Q: The target is the YlxR domain-containing protein from Bacillota, with this sequence: MENKSGQGKEKRIPERQCLGCNRHRPKREMLRVVRGPDGSISLDFTGKKSGRGAYVCPERKCLQKARKSRRIENNLGCSIPEQVYDEMESELQAYEDRGTGNERAE

The starting nanobody, numbered sequentially along its chain, is: EVQLVESGGGLVQPGGSLRLSCTASGMISRILLMGWYRQAPGNQRELAATIFFTGRIDYADSVKGRFTISRDKNTVYLQMNSLKPEDTAVYYCHLVRLIGSGKSKDYWGQGTQVTVSS

Here is the predicted structure of the unmutated complex.
């Protein structure tokens, strides 16, 4: 029987290591870089994208460090073009700029 | 200094509804997520719902479909429908903010009691 986290008896908090700063953090506090079924690489802001994921803290600094070290590529088993990295950094910056505004939950 | 003020707990019959709210006061920037944890007597604190700054929402399986989390600026809400006796717990507001260089800081409310009488 597999124990899912959050049930209040066995201590299990799913953590992941940030590929930028190497700190361990609960998975739900991290940002996922996803390799989709078509091989495309993107940030998964909603948690709903299918594919293999690598994790970074949701800060541009951590994404930049993971970019420099190529640890995202090593983890996902693929190359990531510089333009894709540029786009991911821009998307993260845009969320930071909106982080104090209204927010919708569906 | 960040303080979390919860409200909306109480006593309700099975099948009933409650709406919890939590407002963060103080100078708050870079909120990473807000959410609700709960702790029944004799149990460890467990996640009920969280909402990430991107809008990503995670629910515990036990509340999915019955609870709805939402956030408006520094206030997070938990709409709790179809309440069951097993939902009886102290509900804690939770806030995580980024403080830079991959570091974060957690804040917790004092808790609000929800009791669902059978």
């Amino acid at each position: 029987m597999e124990n899912k986290s959050g049930q209040g008896k066995e201590k299990r908090i799913p953590e992941r290591q940030c590929l930028g700063c190497n700190r361990h953090r609960p998975k739900r506090e991290m940002l996922r870089v996803v390799r989709g079924p078509d091989g495309s690489i993107s940030l998964d802001f909603t948690g709903k994208k299918s594919g293999r994921g690598a994790y970074v803290c949701p800060e541009r600094k951590c994404l930049q460090k993971a970019r420099k070290s190529r640890r995202i590529e090593n983890n996902l088993g693929c190359s990531i073009p510089e333009q894709v990295y540029d786009e991911m950094e821009s998307e993260l910056q845009a969320y930071e700029d909106r982080g104090t505004g209204n927010e919708r939950a569906e | 200094e960040v303080q979390l003020v919860e409200s909306g707990g109480g006593l309700v019959q099975p099948g009933g509804s409650l709406r919890l709210s939590c407002t963060a006061s103080g100078m708050i920037s870079r909120i990473l997520l807000m959410g609700w944890y709960r702790q029944a007597p004799g149990n460890q604190r467990e996640l009920a719902a969280t909402i990430f700054f991107t809008g990503r929402i995670d629910y515990a399986d036990s509340v999915k479909g019955r609870f709805t989390i939402s956030r408006d600026k520094n206030t997070v809400y938990l709409q709790m429908n179809s309440l069951k006796p097993e939902d009886t717990a102290v509900y804690y507001c939770h806030l995580v903010r980024l403080i830079g260089s991959g570091k974060s800081k957690d804040y917790w409310g004092q808790g609000t009691q929800v009791t669902v009488s059978s």

A: Every structure and effect on binding here comes from a computer prediction of the interface, not from a measurement.

Q: What does F53->L do to the nanobody?

A: Predicted affinity falls. Binder F53, in CDR2, rests against target P58 and Y95, and with leucine the complex has no reliable pose. A flat aromatic ring probably suits those two rings better than a smaller, branched side chain. The starting design remains the running best.

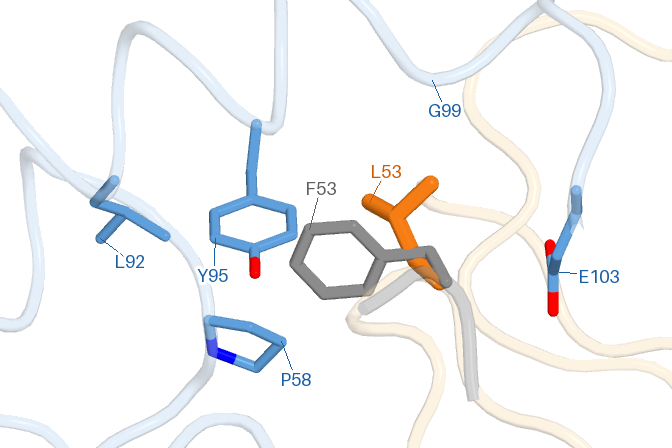
F53->L overlaid on the earlier pose near target P58 and Y95, with the old side chain gray, the new one orange and target residues blue. Dashes in these pictures mark polar contacts in a single prediction; only those that persist from model to model count as bonds in the text.

Q: And L33->M, in CDR1?

A: It ranks worse and is dropped. Binder L33 leans on target E29, while the methionine variant cannot be placed with confidence. A longer, more flexible side chain may fit that spot poorly.

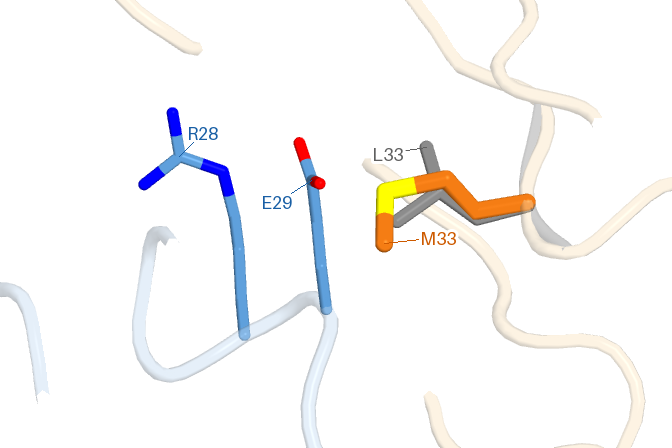
L33->M overlaid on the earlier pose beside target R28 and E29.

Q: How does R56->I fare?

A: Predicted affinity rises sharply, making this the running best. The CDR2 arginine hydrogen-bonds to the backbone of target R28 and M30 and touches T46 and G47; isoleucine simply lies against R28. The pose shifts, bringing binder F52 onto target R28 and binder F53 onto target E29 and M30, while binder T54 loses its hydrogen bond to target F45 and its contact with Y95. Closer packing and one less positive charge near R28 plausibly outweigh the lost bonds.

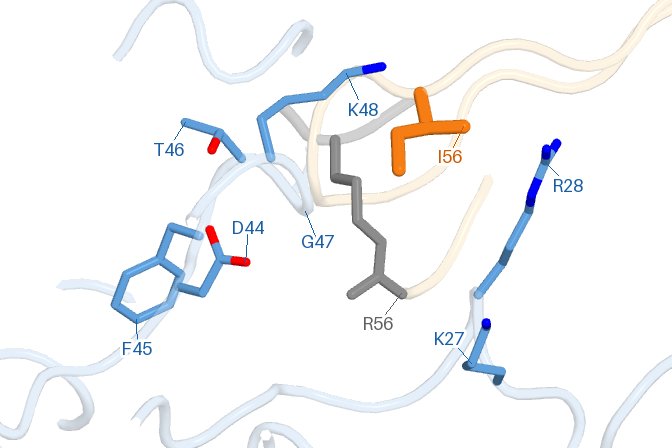
R56->I with target R28, F45, T46 and G47.

Q: With I56 in place, what about G102->S?

A: The variant ranks far worse and is discarded. Binder G102, in CDR3, hydrogen-bonds through its backbone to target R25 and E59, and serine leaves no dependable pose. The loop may need a backbone shape that only glycine adopts easily, or may lack room for a side chain.

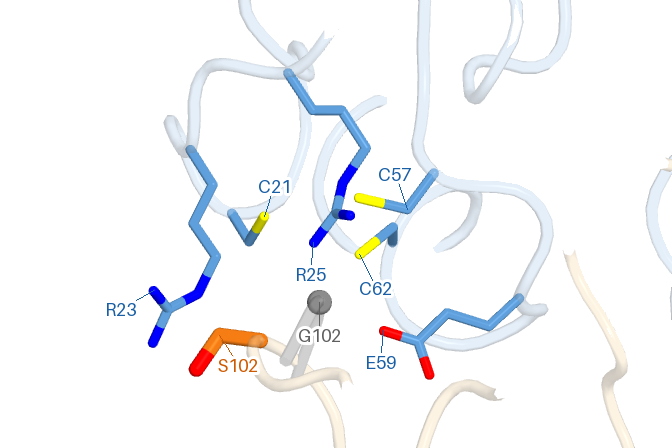
G102->S overlaid on the earlier pose near target R23, R25 and E59.

Q: What comes of L33->V + T54->L + S101->G?

A: The trio ranks better and becomes the running best. Binder V33 keeps the contact with target E29. In CDR2, L54 touches target F45, where threonine touches both F45 and T46. In CDR3, G101 retains serine's backbone hydrogen bonds to target R23 and E59. The pose adjusts so that binder L32 gains contact with target R25 and E29. That added packing may help, but no single substitution can take the credit.

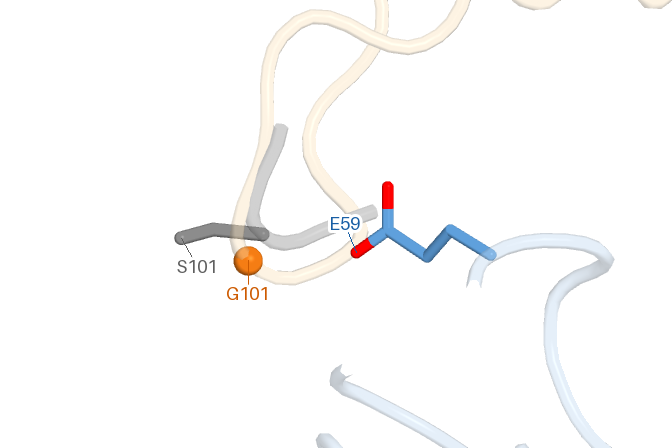
S101->G beside target E59.

Q: Building on that, G26->W + F52->W + G102->Y?

A: Predicted affinity falls steeply, so all three are set aside. Binder G26, in CDR1, has no regular target partner, F52 lies on target R28 and E29, and G102 bonds to target R25 and E59. With three larger side chains, no trustworthy pose emerges. Losing G102 could be enough, given the serine result.

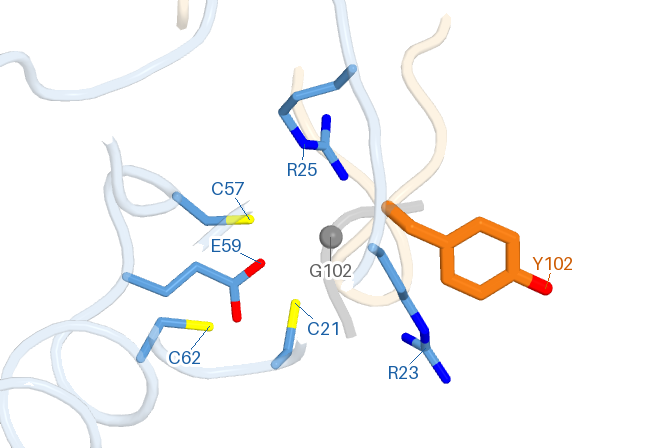
G102->Y near target R23, R25 and E59.

Q: How about L32->V + I56->S + G100->P?

A: This ranks far worse, and the running best stands. Binder L32, in CDR1, contacts target R25, E29 and P58, I56 contacts target R28, and G100, in CDR3, only grazes target E59. The variant's placement is uncertain. Shortening two packing side chains or stiffening the loop with proline could each be responsible.

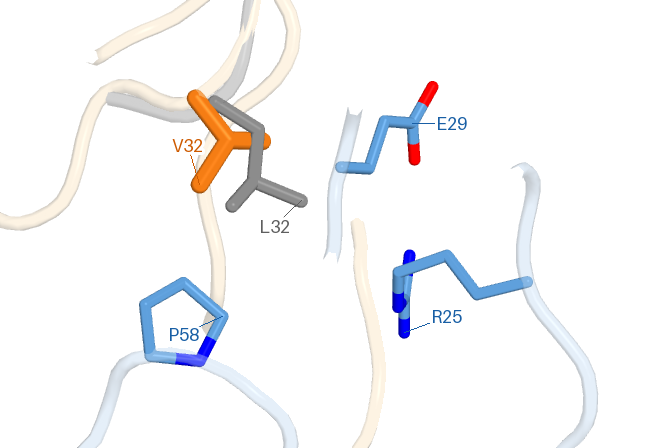
L32->V overlaid on the earlier pose among target R25, E29 and P58.

Q: And G26->P + L32->Y + G102->R?

A: There is a large fall in predicted affinity, and nothing is kept. Binder G26 has no stable contact to lose, but L32's packing and G102's backbone bonds are both at stake, and no convincing pose is found. Arginine at 102 might also be repelled by target R23 and R25.

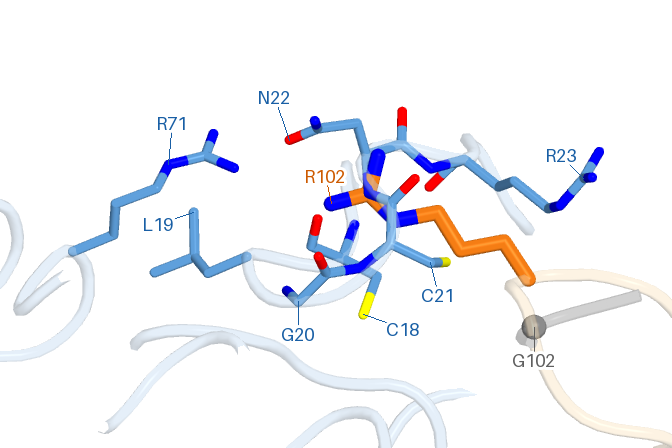
G102->R overlaid on the earlier pose near target C21, N22 and R23.

Q: What happens with S29->N + F52->N + K103->I?

A: Predicted affinity rises, and this becomes the running best. In CDR1, binder N29 settles against target T100, which serine only brushes. N52 gives up phenylalanine's contact with target E29 but stays on R28 and hydrogen-bonds to its backbone. In CDR3, I103 touches target R23 as lysine does, without the like charge.

As the pose moves, binder V33 reaches target R28 and binder V96 reaches target E29. Binder L32 leaves target R25, I56 leaves target R28, and F53 loses a backbone hydrogen bond to target Y95. The new bond and relieved repulsion are plausible contributors, though this step cannot separate them.

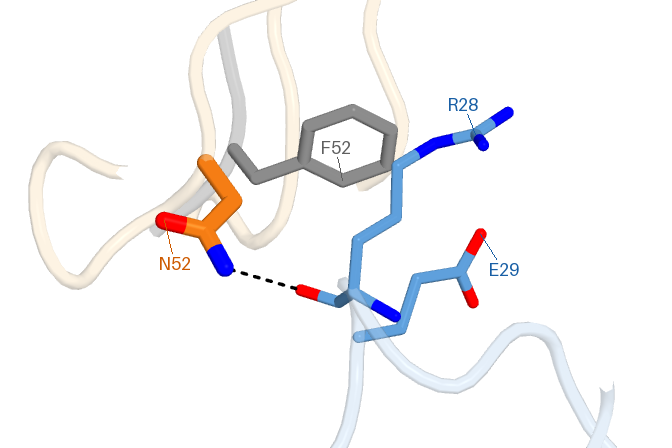
F52->N beside target R28 and E29.

Q: From there, what does N52->S do?

A: It ranks worse, so asparagine stays. Serine keeps both the packing and the backbone hydrogen bond at target R28, but the pose changes. Binder V33 loses target R28 and E29, and V96 loses E29, while binder R30 gains packing on target E59 and E96, and L32 regains target R25. Asparagine may seat the neighboring valines better.

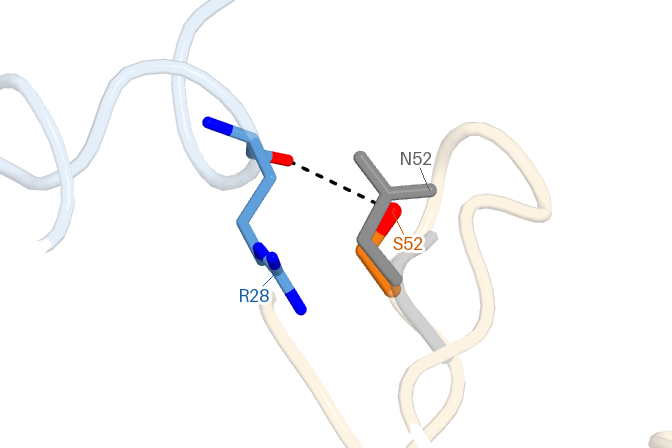
N52->S beside target R28.

Q: And I28->V + N52->E + S104->V?

A: Predicted affinity drops a long way, and the set is rejected. Binder I28, in CDR1, makes no lasting contact, whereas N52 bonds to target R28 and S104, in CDR3, to target R25. No pose is well supported. Valine lacks serine's hydroxyl, and glutamate could be repelled by target E29, so either may hurt.

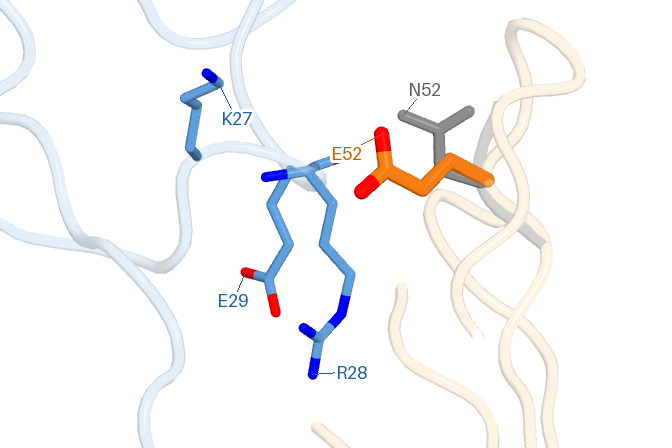
N52->E overlaid on the earlier pose near target K27, R28 and E29.

Q: What is the effect of R30->N + F53->Y + I103->L?

A: It ranks far worse and is not carried forward. Binder R30, in CDR1, forms salt bridges with target E59 and E96; asparagine merely skims E96. Y53 hydrogen-bonds to the backbone of target M30 and L31 and still touches M30, P58 and Y95, but loses phenylalanine's packing on E29 and L31. L103 stays on target R23. In the shifted pose, binder I56 gains target T46 and V33 loses target E29. The missing salt bridges are a likely cost, though they are not tested alone.

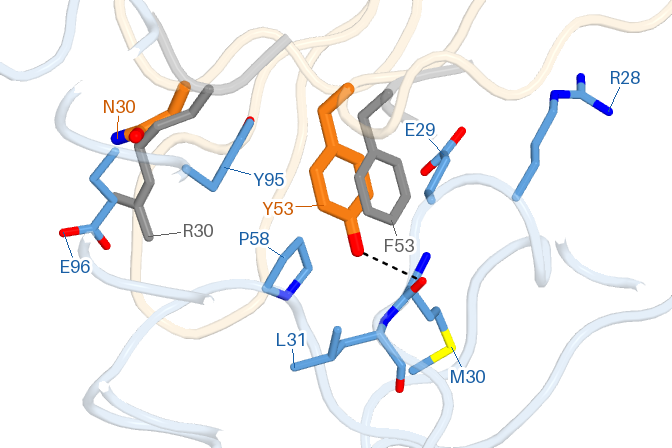
F53->Y + R30->N with target M30, L31, P58, Y95 and E96.

Q: How does D58->Y + L98->R + S104->A turn out?

A: Predicted affinity falls, leaving the running best unchanged. Binder D58, in CDR2, hardly reaches target R28, and tyrosine finds no regular partner. In CDR3, R98 keeps leucine's packing on target P58 and E59 and adds a salt bridge to E96. Alanine at 104 loses the hydrogen bond to target R25. The pose also moves, costing binder R30 its bridge to target E59, V33 its contact with target E29, and G102 its bond to target R25. One new salt bridge apparently cannot repay all that.

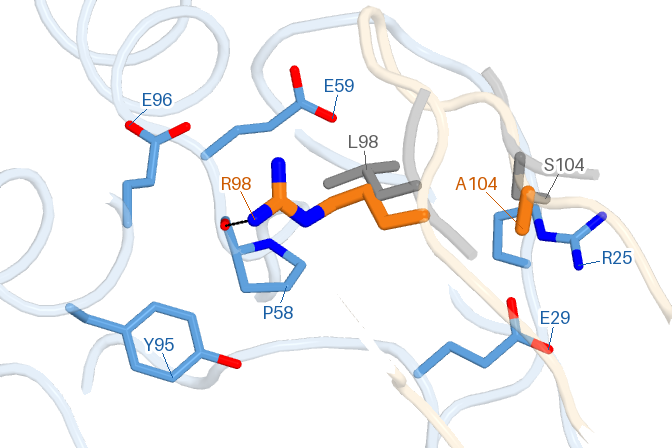
L98->R + S104->A with target R25, E29, P58, E59 and E96.

Q: What about V33->Y alone?

A: It ranks far worse, so valine stays. Tyrosine keeps the packing on target R28 and E29 and adds a hydrogen bond to R28. However, binder R30 loses its bridge to target E96, N52 its packing on target R28, and V96 its contact with target E29. The ring probably crowds its neighbors. Together with the methionine result, this suggests that position 33 needs a compact side chain.

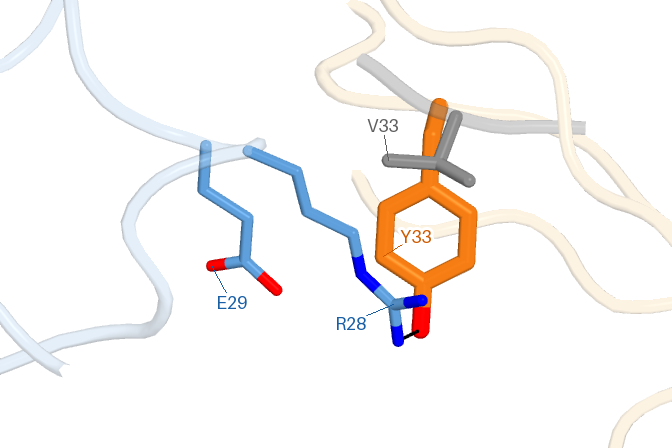
V33->Y beside target R28 and E29.

Q: And R30->F + T50->I + G102->R?

A: Predicted affinity falls heavily, and none is kept. Binder F30 trades both salt bridges for packing on target Y95 and G99. In CDR2, I50 rests on target I13 and R28, where threonine only grazes R28. R102 loses glycine's backbone bonds and sits near the like-charged target K61. The nanobody shifts: its L47 gains target I13, and its I56 and D58 gain target R28, while its L32 and F53 leave target E29 and its V33 leaves R28. The new packing seems a poor exchange for the polar contacts.

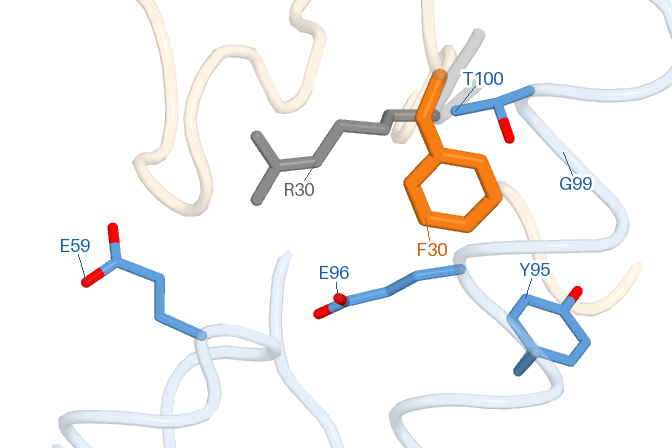
R30->F near target E59, Y95, E96 and G99.

Q: What does R30->Q + F53->L + G102->M give?

A: A far worse ranking, so it is dropped. The substitutions remove the charge that pairs with target E59 and E96, the ring against target P58 and Y95, and the glycine bonded to target R25 and E59. No credible pose remains. Replacing binder F53 or G102 alone already hurts in earlier steps.

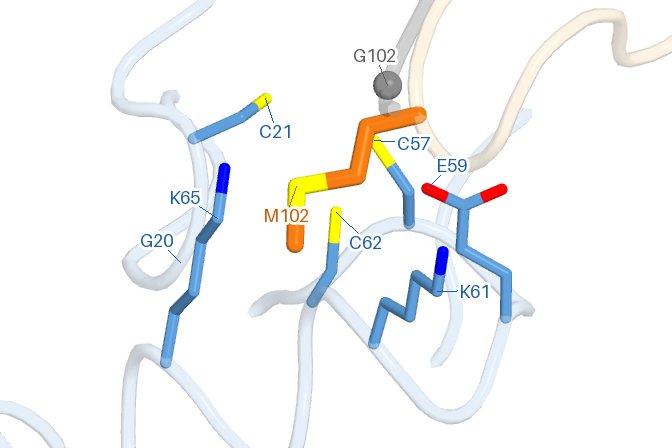
G102->M overlaid on the earlier pose near target C57, E59 and K61.

Q: And G26->A + D58->N + G102->Y?

A: Predicted affinity falls markedly, and the running best holds. Binder G26 and D58 only brush target R104 and R28, respectively, yet the variant has no settled pose. The likeliest cause is again the loss of G102 and its backbone bonds.

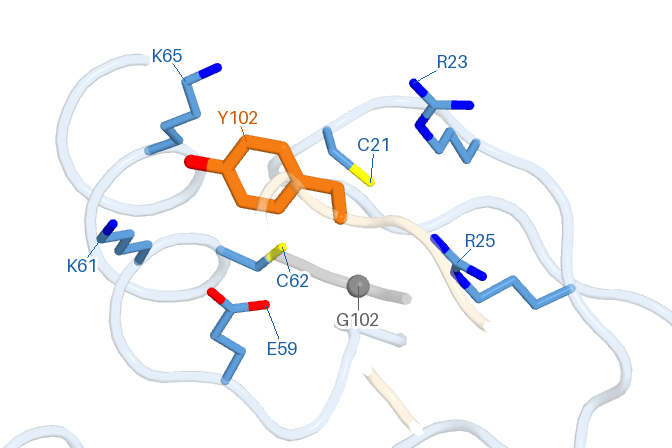
G102->Y near target R25, E59 and K61.

Q: Which design is best overall?

A: The one from step nine, carrying S29->N + L33->V + F52->N + T54->L + R56->I + S101->G + K103->I. It ranks far better than the start, and its interface is predicted with confidence.

Its sequence is: EVQLVESGGGLVQPGGSLRLSCTASGMINRILVMGWYRQAPGNQRELAATINFLGIIDYADSVKGRFTISRDKNTVYLQMNSLKPEDTAVYYCHLVRLIGGGISKDYWGQGTQVTVSS

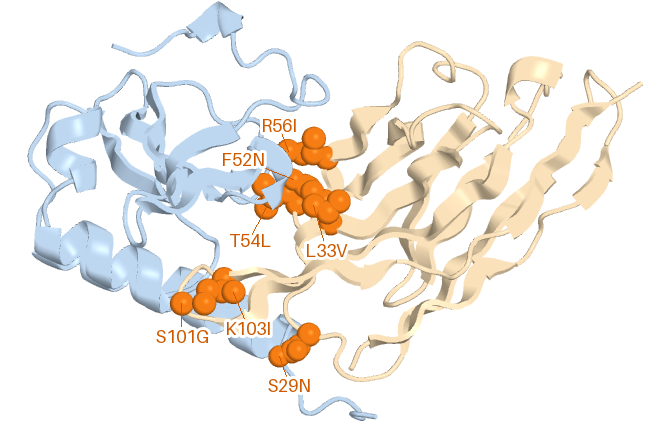
The whole final complex, with the target pale blue, the binder pale orange and the side chains that differ from the start as orange spheres.

Q: What does this target want from a binder?

A: The predictions favor glycine at binder 102, whose backbone bonds to target R25 and E59, supported by G101 bonding to E59 and S104 to R25. They favor phenylalanine at 53 against target P58 and Y95, a compact hydrophobic side chain at 33 against target R28 and E29, and asparagine over serine at 52 for bonding to R28's backbone. Binder L32, L54, V96 and L98 complete the packing.

Charge appears to matter by location. Isoleucine beats arginine at binder 56, near target R28. With less certainty, since these positions change only in combinations, the predictions favor arginine at 30, facing target E59 and E96, and an uncharged residue at 103, beside target R23.

They argue against replacing G102, enlarging position 33, swapping the ring at 53 for leucine, or adding a salt bridge or hydrogen bond at the expense of several existing contacts.